Q: What are we binding? The target is the zinc-ribbon domain-containing protein from Desulfofustis: MEVCPVCGNEVAIDAATCPFCGATVCRETGNGKKLAPLSRTVNLKQGLPVVDVALQRMNGELALAEALGIRVLIFIHGYGSSGKGGRIRDECRKVLDEMVHHRRLRAVIAGEELHRRTGAGKMLLRRFPRLAEDCATVFNNPGVTVAVL
The binder, a 91-residue minibinder, starts as: QKLKKKAKFKLDDLELIIEAKKKKSKKGNDYEIKLSTKSKKKEDPYRYPLEGISKKLLLKIFKKFIKNQNEFFKLYNPKNYDYIIEYEEEN

A: The patch lies mostly on helical surface of the target, from Asp52 to Leu68, with Val95 and Arg104 beside it. It mixes small greasy residues (Val53, Ala63, Leu64, Ala67) with charged ones (Arg57, Glu61, Glu66). The binder covers it with strands 2, 3 and 4 and its first helix. Structures and verdicts alike are a prediction model's reading of the interface; nothing here was measured at the bench.

Q: Take a triple mutant: leucine 14 to arginine, glutamate 43 to glutamine, isoleucine 61 to glutamate. Leu14, on strand 2, packs against the target's Asp52; Ile61, on the helix, against its Ala67; Glu43, on strand 4, has no steady contact. What happens?

A: The trio is predicted to diminish binding, so the starting sequence remains the working design. The model finds no placement it trusts, leaving no new contacts to read. A plausible reason is that charged groups replace two greasy side chains, though the substitutions are not separated.

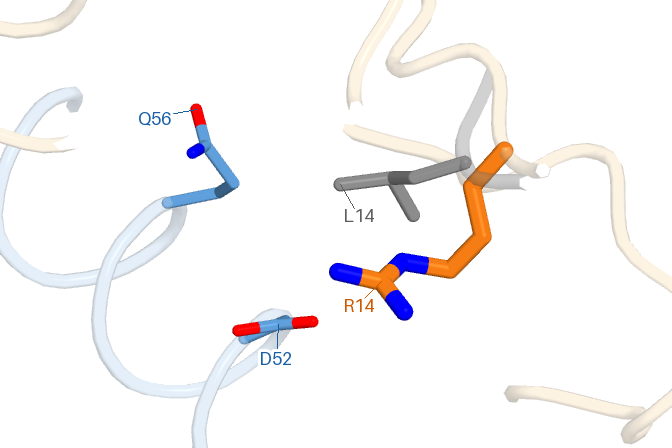
Leucine 14 to arginine, with the old side chain in gray, the new one in orange and the target's Asp52 and Gln56 in blue. These views use one predicted model apiece and draw its polar contacts as dashes; the text follows the consensus of the predictions, so the two can differ.

Q: And isoleucine 61 to leucine alone? That residue rests on the target's Ala67.

A: This single substitution is predicted to diminish binding by a wide margin, and the working design stays put. No reliable pose emerges. Both side chains are greasy and equal in size, differing only in where they branch, so shape may matter here, but the contacts don't settle it.

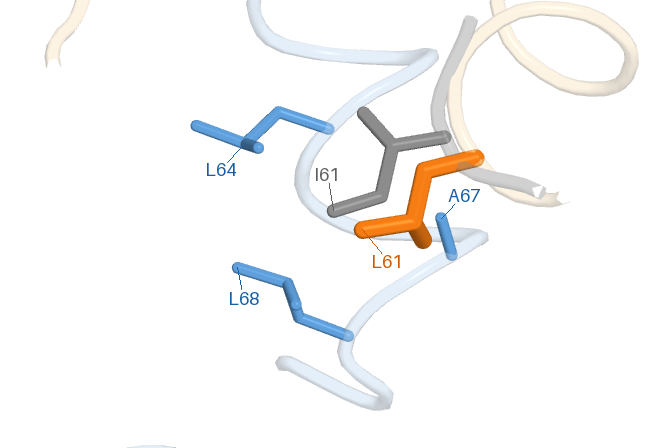
Isoleucine 61 to leucine, near the target's Leu64, Ala67 and Leu68.

Q: Next, glutamate 43 to leucine, leucine 50 to tyrosine and lysine 60 to isoleucine. Glu43 and Lys60 have no steady partner, and Leu50, on strand 4, only grazes the target's Leu64. How does this mutant fare?

A: Binding is predicted to be greatly diminished, and the substitutions are dropped. The binder's position can't be modelled with confidence. All three new side chains add greasy or aromatic surface where the old ones had little contact, which may favor other arrangements; which one does the harm is unknown.

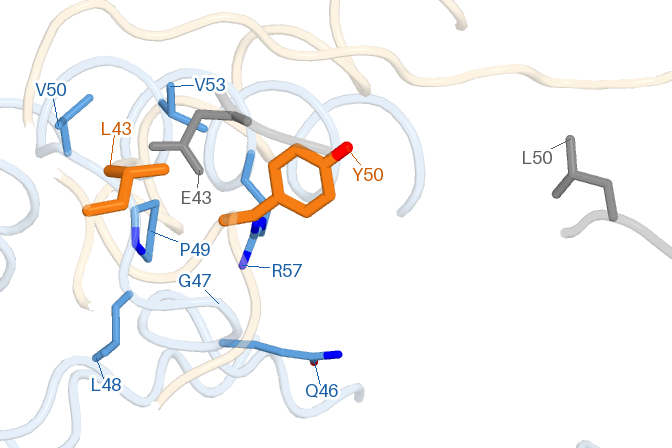
Leucine 50 to tyrosine and glutamate 43 to leucine, near the target's Gln46, Gly47, Leu48, Pro49, Val50, Val53 and Arg57.

Q: What about leucine 16 to asparagine? Leu16 sits on strand 2 and packs against the target's Gln56.

A: The mutant is predicted to diminish binding severely, so leucine stays. No dependable pose is left to inspect. Since this is the only change, the loss belongs to it: asparagine is polar and offers less greasy surface to lay along Gln56.

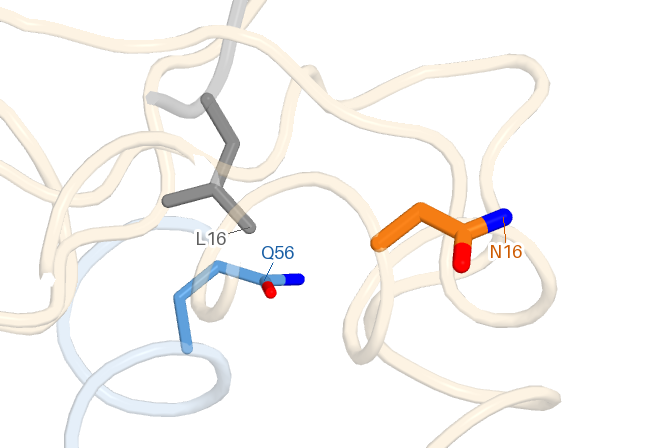
Leucine 16 to asparagine, beside the target's Gln56.

Q: And leucine 16 to serine, at the same contact with Gln56?

A: Serine, too, is predicted to diminish binding by a large amount, and the working design keeps Leu16. Again the model can't place the complex confidently. Serine is small as well as polar, so the likely cost is the lost greasy contact.

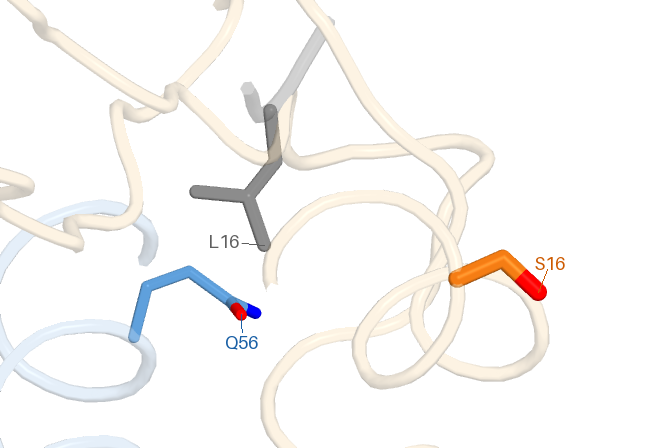
Leucine 16 to serine, beside the target's Gln56.

Q: Consider glutamate 43 to phenylalanine, tyrosine 48 to lysine and leucine 75 to lysine. Tyr48, on strand 4, packs on the target's Gly60, Glu61 and Leu64. Leu75, on the helix, brushes Glu98, Met99 and His102, while Glu43 has no steady contact.

A: Together they are predicted to diminish binding, and none is kept. The resulting pose is too uncertain to give contacts. Lysine could attract Glu61 by charge, but it lacks tyrosine's aromatic face; that loss may contribute, though the trio doesn't show which substitution is to blame.

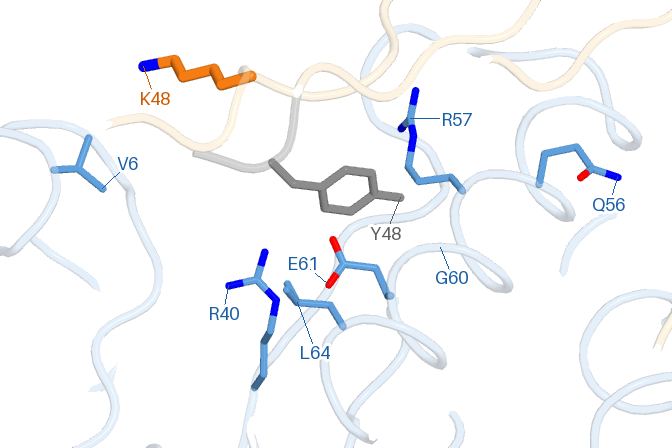
Tyrosine 48 to lysine, near the target's Val6, Arg40, Gln56, Arg57, Gly60, Glu61 and Leu64.

Q: Now leucine 35 to lysine, asparagine 68 to phenylalanine and glutamate 71 to methionine. Leu35, on strand 3, packs on the target's Gln56. On the helix, Asn68 packs on Ala63 and hydrogen-bonds to Arg104, which Glu71 lightly touches.

A: This mutant is predicted to diminish binding strongly, so all three are discarded. No confident arrangement survives. The set removes a greasy contact, a polar one and a negative charge near Arg104, any of which might matter; the blame can't be divided.

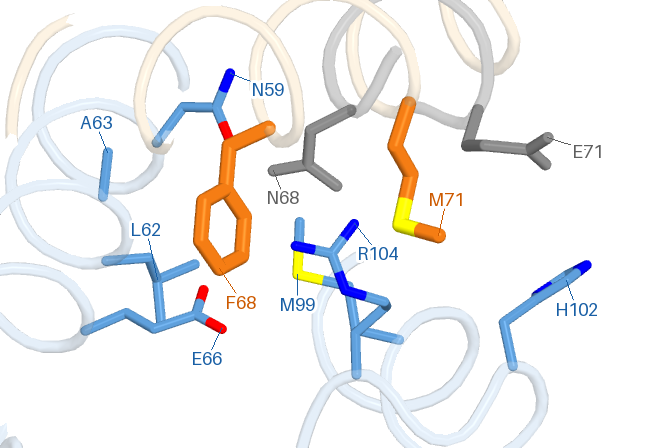
Asparagine 68 to phenylalanine and glutamate 71 to methionine, near the target's Asn59, Leu62, Ala63, Glu66, Met99, His102 and Arg104.

Q: Try threonine 37 to isoleucine, aspartate 44 to glutamine and lysine 64 to glutamine. Thr37, on strand 3, packs on the target's Val53. Asp44, on strand 4, has no steady contact. Lys64, on the helix, packs on Ala63, Glu66 and Ala67 and forms a salt bridge with Glu66.

A: The combination is predicted to boost binding by a large margin, and becomes the working design. Ile37 now reaches Val53, Gln56 and Arg57, and Gln44 packs on Val53. Gln64 keeps its packing but gives up the salt bridge. Elsewhere, Leu14 packs on Gln56, the backbone of Asn68 hydrogen-bonds to Asn59, and the hydrogen bond to Glu61 passes from Tyr46 to Tyr48. Added greasy contact from Ile37 is a likely contributor, but the three are not tested apart.

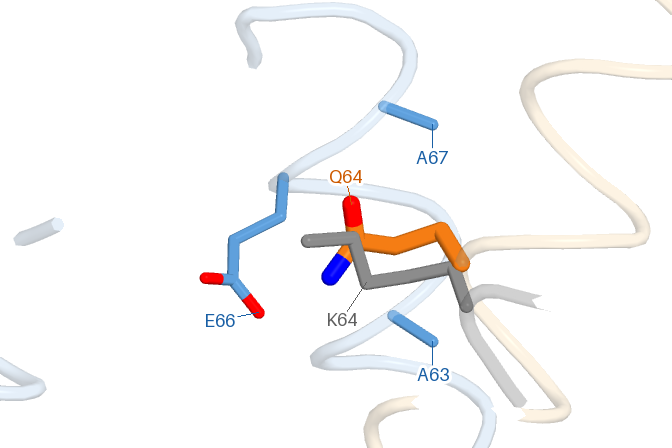
Lysine 64 to glutamine, near the target's Ala63, Glu66 and Ala67.

Q: From there, isoleucine 37 to leucine, glutamine 64 to isoleucine and asparagine 68 to isoleucine? Ile37 and Gln64 have the contacts just described; Asn68 packs on the target's Ala63, hydrogen-bonds to Glu66, and uses its backbone to hydrogen-bond to Asn59.

A: The trio is predicted to diminish binding, so the working design keeps Ile37, Gln64 and Asn68. Leu37 packs on Asp52, Val53 and Gln56 but no longer on Arg57. Ile64 holds the same three neighbors, and Ile68 packs on Asn59, Leu62 and Ala63 without Asn68's hydrogen bonds. Tyr48 also loses its hydrogen bond to Glu61. Lost polar contacts are a reasonable suspect, with no single culprit identified.

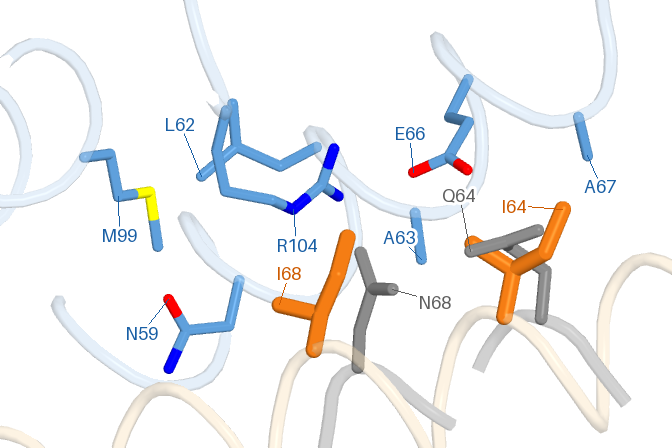
Asparagine 68 to isoleucine and glutamine 64 to isoleucine, near the target's Asn59, Leu62, Ala63, Glu66, Ala67, Met99 and Arg104.

Q: Return to strand 2: leucine 16 to isoleucine, where the leucine packs on the target's Gln56?

A: Here binding is predicted to get a plain boost, and isoleucine 16 joins the working design. It still packs on Gln56, while Gln69 drops a hydrogen bond to Asn59. The listed contacts don't explain the gain. One inference is that isoleucine, branched close to the backbone, suits a strand while staying greasy.

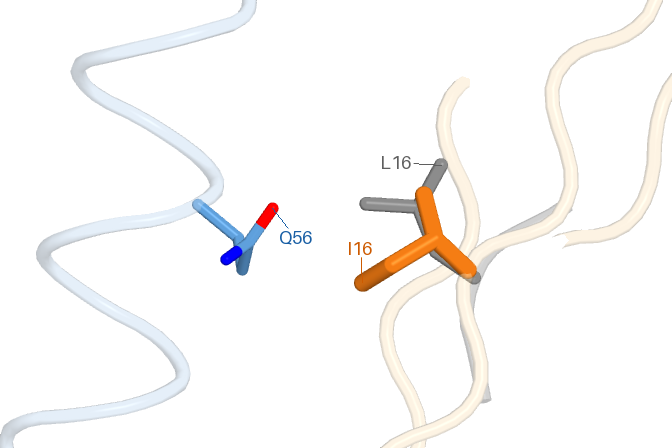
Leucine 16 to isoleucine, beside the target's Gln56.

Q: And glutamate 71 to asparagine? In the working design Glu71 packs on the target's Arg104 and forms a salt bridge with it.

A: Predicted binding is essentially unchanged, so glutamate is retained. Asn71 still packs on Arg104, but without a charge it can't form the salt bridge. The remaining contact may be enough, making that bridge look dispensable in this model.

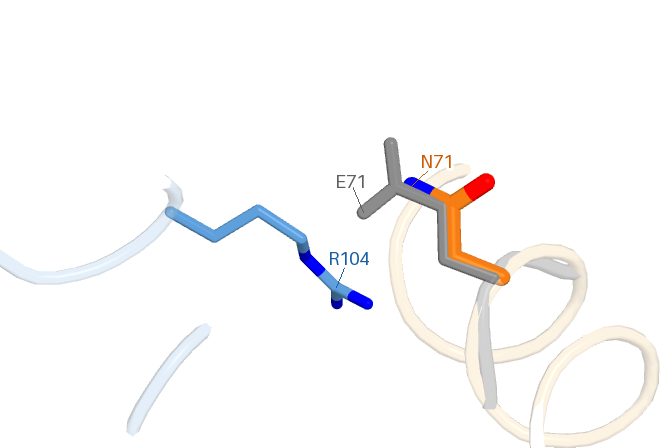
Glutamate 71 to asparagine, beside the target's Arg104.

Q: What does phenylalanine 72 to leucine do? This helix residue packs on the target's Asn59 and Val95.

A: The mutant is predicted neither to boost nor to diminish binding noticeably, and Phe72 stays. Leu72 packs on the same two residues. Ile61 gains contact with Leu64, while Tyr48 loses its hydrogen bond to Glu61. Greasy surface, rather than an aromatic ring, seems sufficient here.

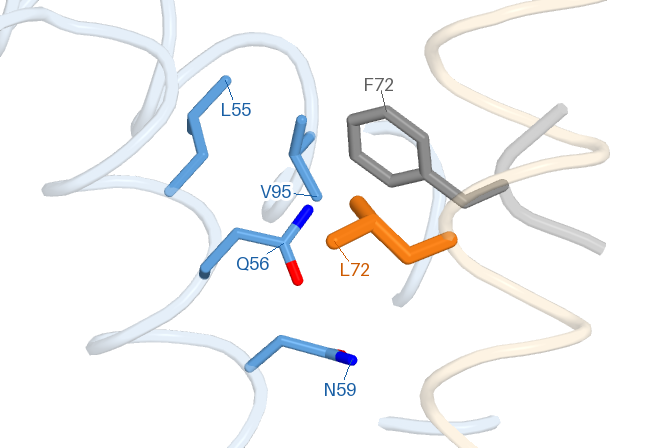
Phenylalanine 72 to leucine, near the target's Leu55, Gln56, Asn59 and Val95.

Q: Then serine 39 to histidine, tyrosine 46 to aspartate and phenylalanine 65 to leucine. Ser39, on strand 3, skims the target's Val50, Asp52 and Val53; Tyr46, on strand 4, packs on Arg57; Phe65, on the helix, packs on Gly60, Ala63 and Leu64.

A: A steep loss follows: the trio is predicted to diminish binding greatly, and the working design is unchanged. The pose is no longer trustworthy. Aspartate could attract Arg57, but it gives up tyrosine's broad aromatic surface, and Leu65 also lacks a ring. Their separate effects remain unknown.

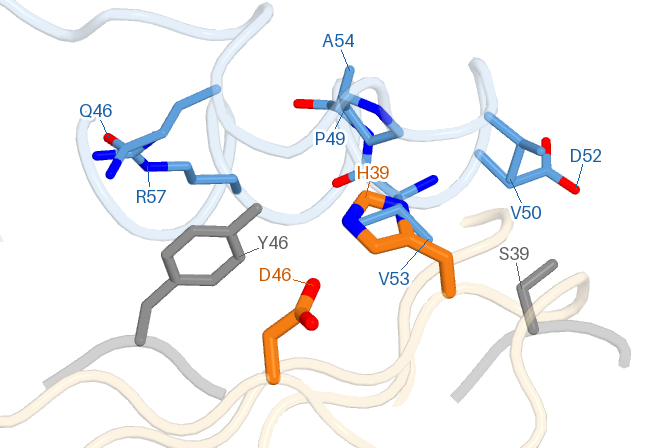
Tyrosine 46 to aspartate and serine 39 to histidine, near the target's Gln46, Pro49, Val50, Asp52, Val53, Ala54 and Arg57.

Q: How about lysine 60 to methionine, asparagine 68 to isoleucine and tyrosine 76 to phenylalanine, all on the helix? Lys60 skims the target's Ala67, Asn68 has the polar contacts already described, and Tyr76 packs on Val95.

A: Binding is predicted to be strongly diminished, and all three revert. No pose is clear enough to interpret. Each substitution removes a polar group, and Asn68's hydrogen bond to Glu66 can't be made by isoleucine, but the loss can't be assigned to one position.

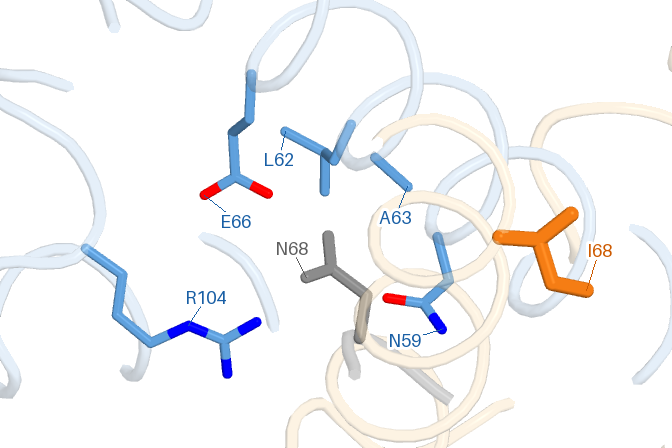
Asparagine 68 to isoleucine, near the target's Asn59, Leu62, Ala63, Glu66 and Arg104.

Q: Next come tyrosine 46 to aspartate, proline 49 to threonine and leucine 50 to lysine, all on strand 4. Tyr46 packs on the target's Arg57, Pro49 has no steady contact, and Leu50 grazes Leu64.

A: This mutant, too, is predicted to diminish binding by a large amount, so nothing carries forward. The model gives no confident placement. Losing tyrosine's aromatic surface and leucine's greasy one may both hurt, but this trial can't weigh them.

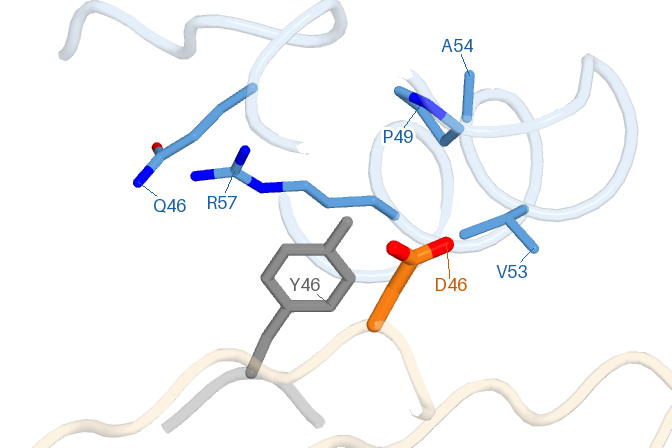
Tyrosine 46 to aspartate, near the target's Gln46, Pro49, Val53, Ala54 and Arg57.

Q: And leucine 50 to lysine by itself, with only that light touch on Leu64 at stake?

A: Even alone, it is predicted to diminish binding greatly, so Leu50 remains. The binder shifts, leaving Lys50 lightly touching Pro5, Val6, Cys7 and Gly8. Phe65 loses Leu64, and the backbone of Asn68 loses its hydrogen bond to Asn59; Leu14 gains Asp52 and Ile61 gains Leu64. A charged chain probably sits poorly in leucine's greasy surroundings.

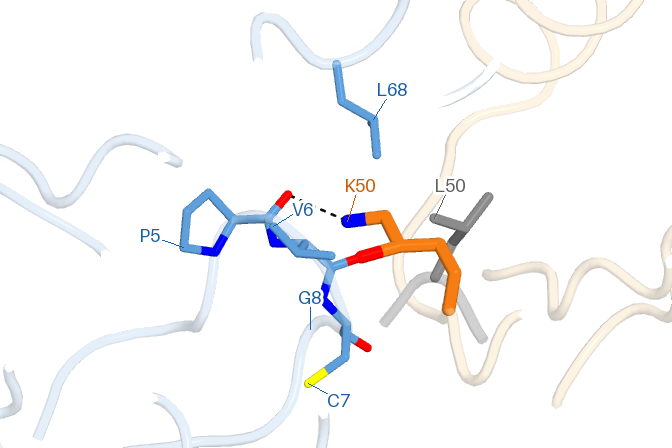
Leucine 50 to lysine, near the target's Pro5, Val6, Cys7, Gly8 and Leu68.

Q: Finally for strand 4, tyrosine 48 to leucine? Tyr48 packs on the target's Glu61 and Leu64 and hydrogen-bonds to Glu61.

A: The substitution is predicted to diminish binding severely, and tyrosine is kept. The pose shifts: Leu48 packs on Gly60 and Glu61, and Tyr46 takes up the hydrogen bond to Glu61. Yet Ile61 loses Leu68, Gln64 loses Ala67 and Phe65 loses Leu64. Leucine has neither a ring nor a hydroxyl, so it can't replace both of tyrosine's roles.

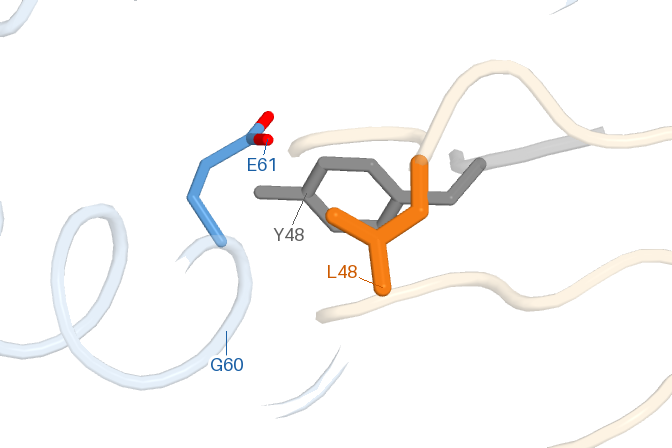
Tyrosine 48 to leucine, near the target's Gly60 and Glu61.

Q: So which design ends up best?

A: The one carrying isoleucine 16, isoleucine 37, glutamine 44 and glutamine 64, predicted to bind far better than the start: QKLKKKAKFKLDDLEIIIEAKKKKSKKGNDYEIKLSIKSKKKEQPYRYPLEGISKKLLLKIFKQFIKNQNEFFKLYNPKNYDYIIEYEEEN

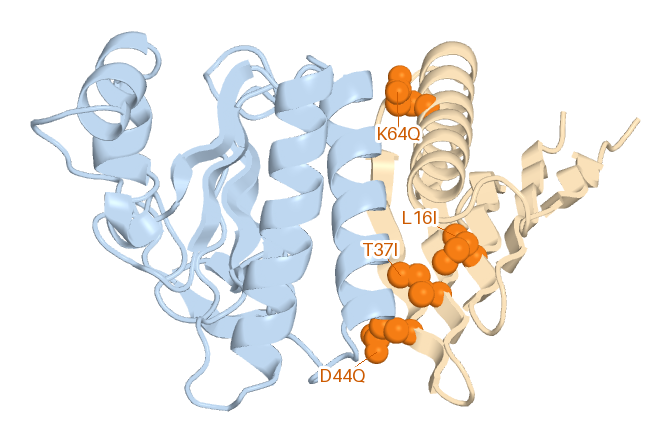
The whole final complex, with the target in pale blue, the binder in pale orange and the side chains that differ from the start as orange spheres.

Q: What, then, does this target want from a binder?

A: The predictions favor a greasy strand face over Gln56 and Val53, joined to a helix that mixes greasy and polar contacts. Position 16 wants a greasy side chain, isoleucine above leucine; asparagine and serine are poor choices. Position 48 wants tyrosine, whose ring and hydroxyl serve Leu64 and Glu61. Position 61 wants isoleucine, since even leucine costs heavily, and position 50 should avoid lysine despite its slight contact.

Other lessons are softer. Isoleucine 37, glutamine 44 and glutamine 64 arrive together, so their shares of the gain are unknown. Keeping Tyr46 against Arg57, Phe65 against Ala63 and Leu64, and Asn68 near Glu66 is prudent, but their replacements fail only in company. Position 72 accepts phenylalanine or leucine, and position 71 accepts glutamate or asparagine against Arg104. Above all, the predictions warn against putting polar or charged groups in place of greasy strand contacts, and against assuming that a lightly touching residue is free to change.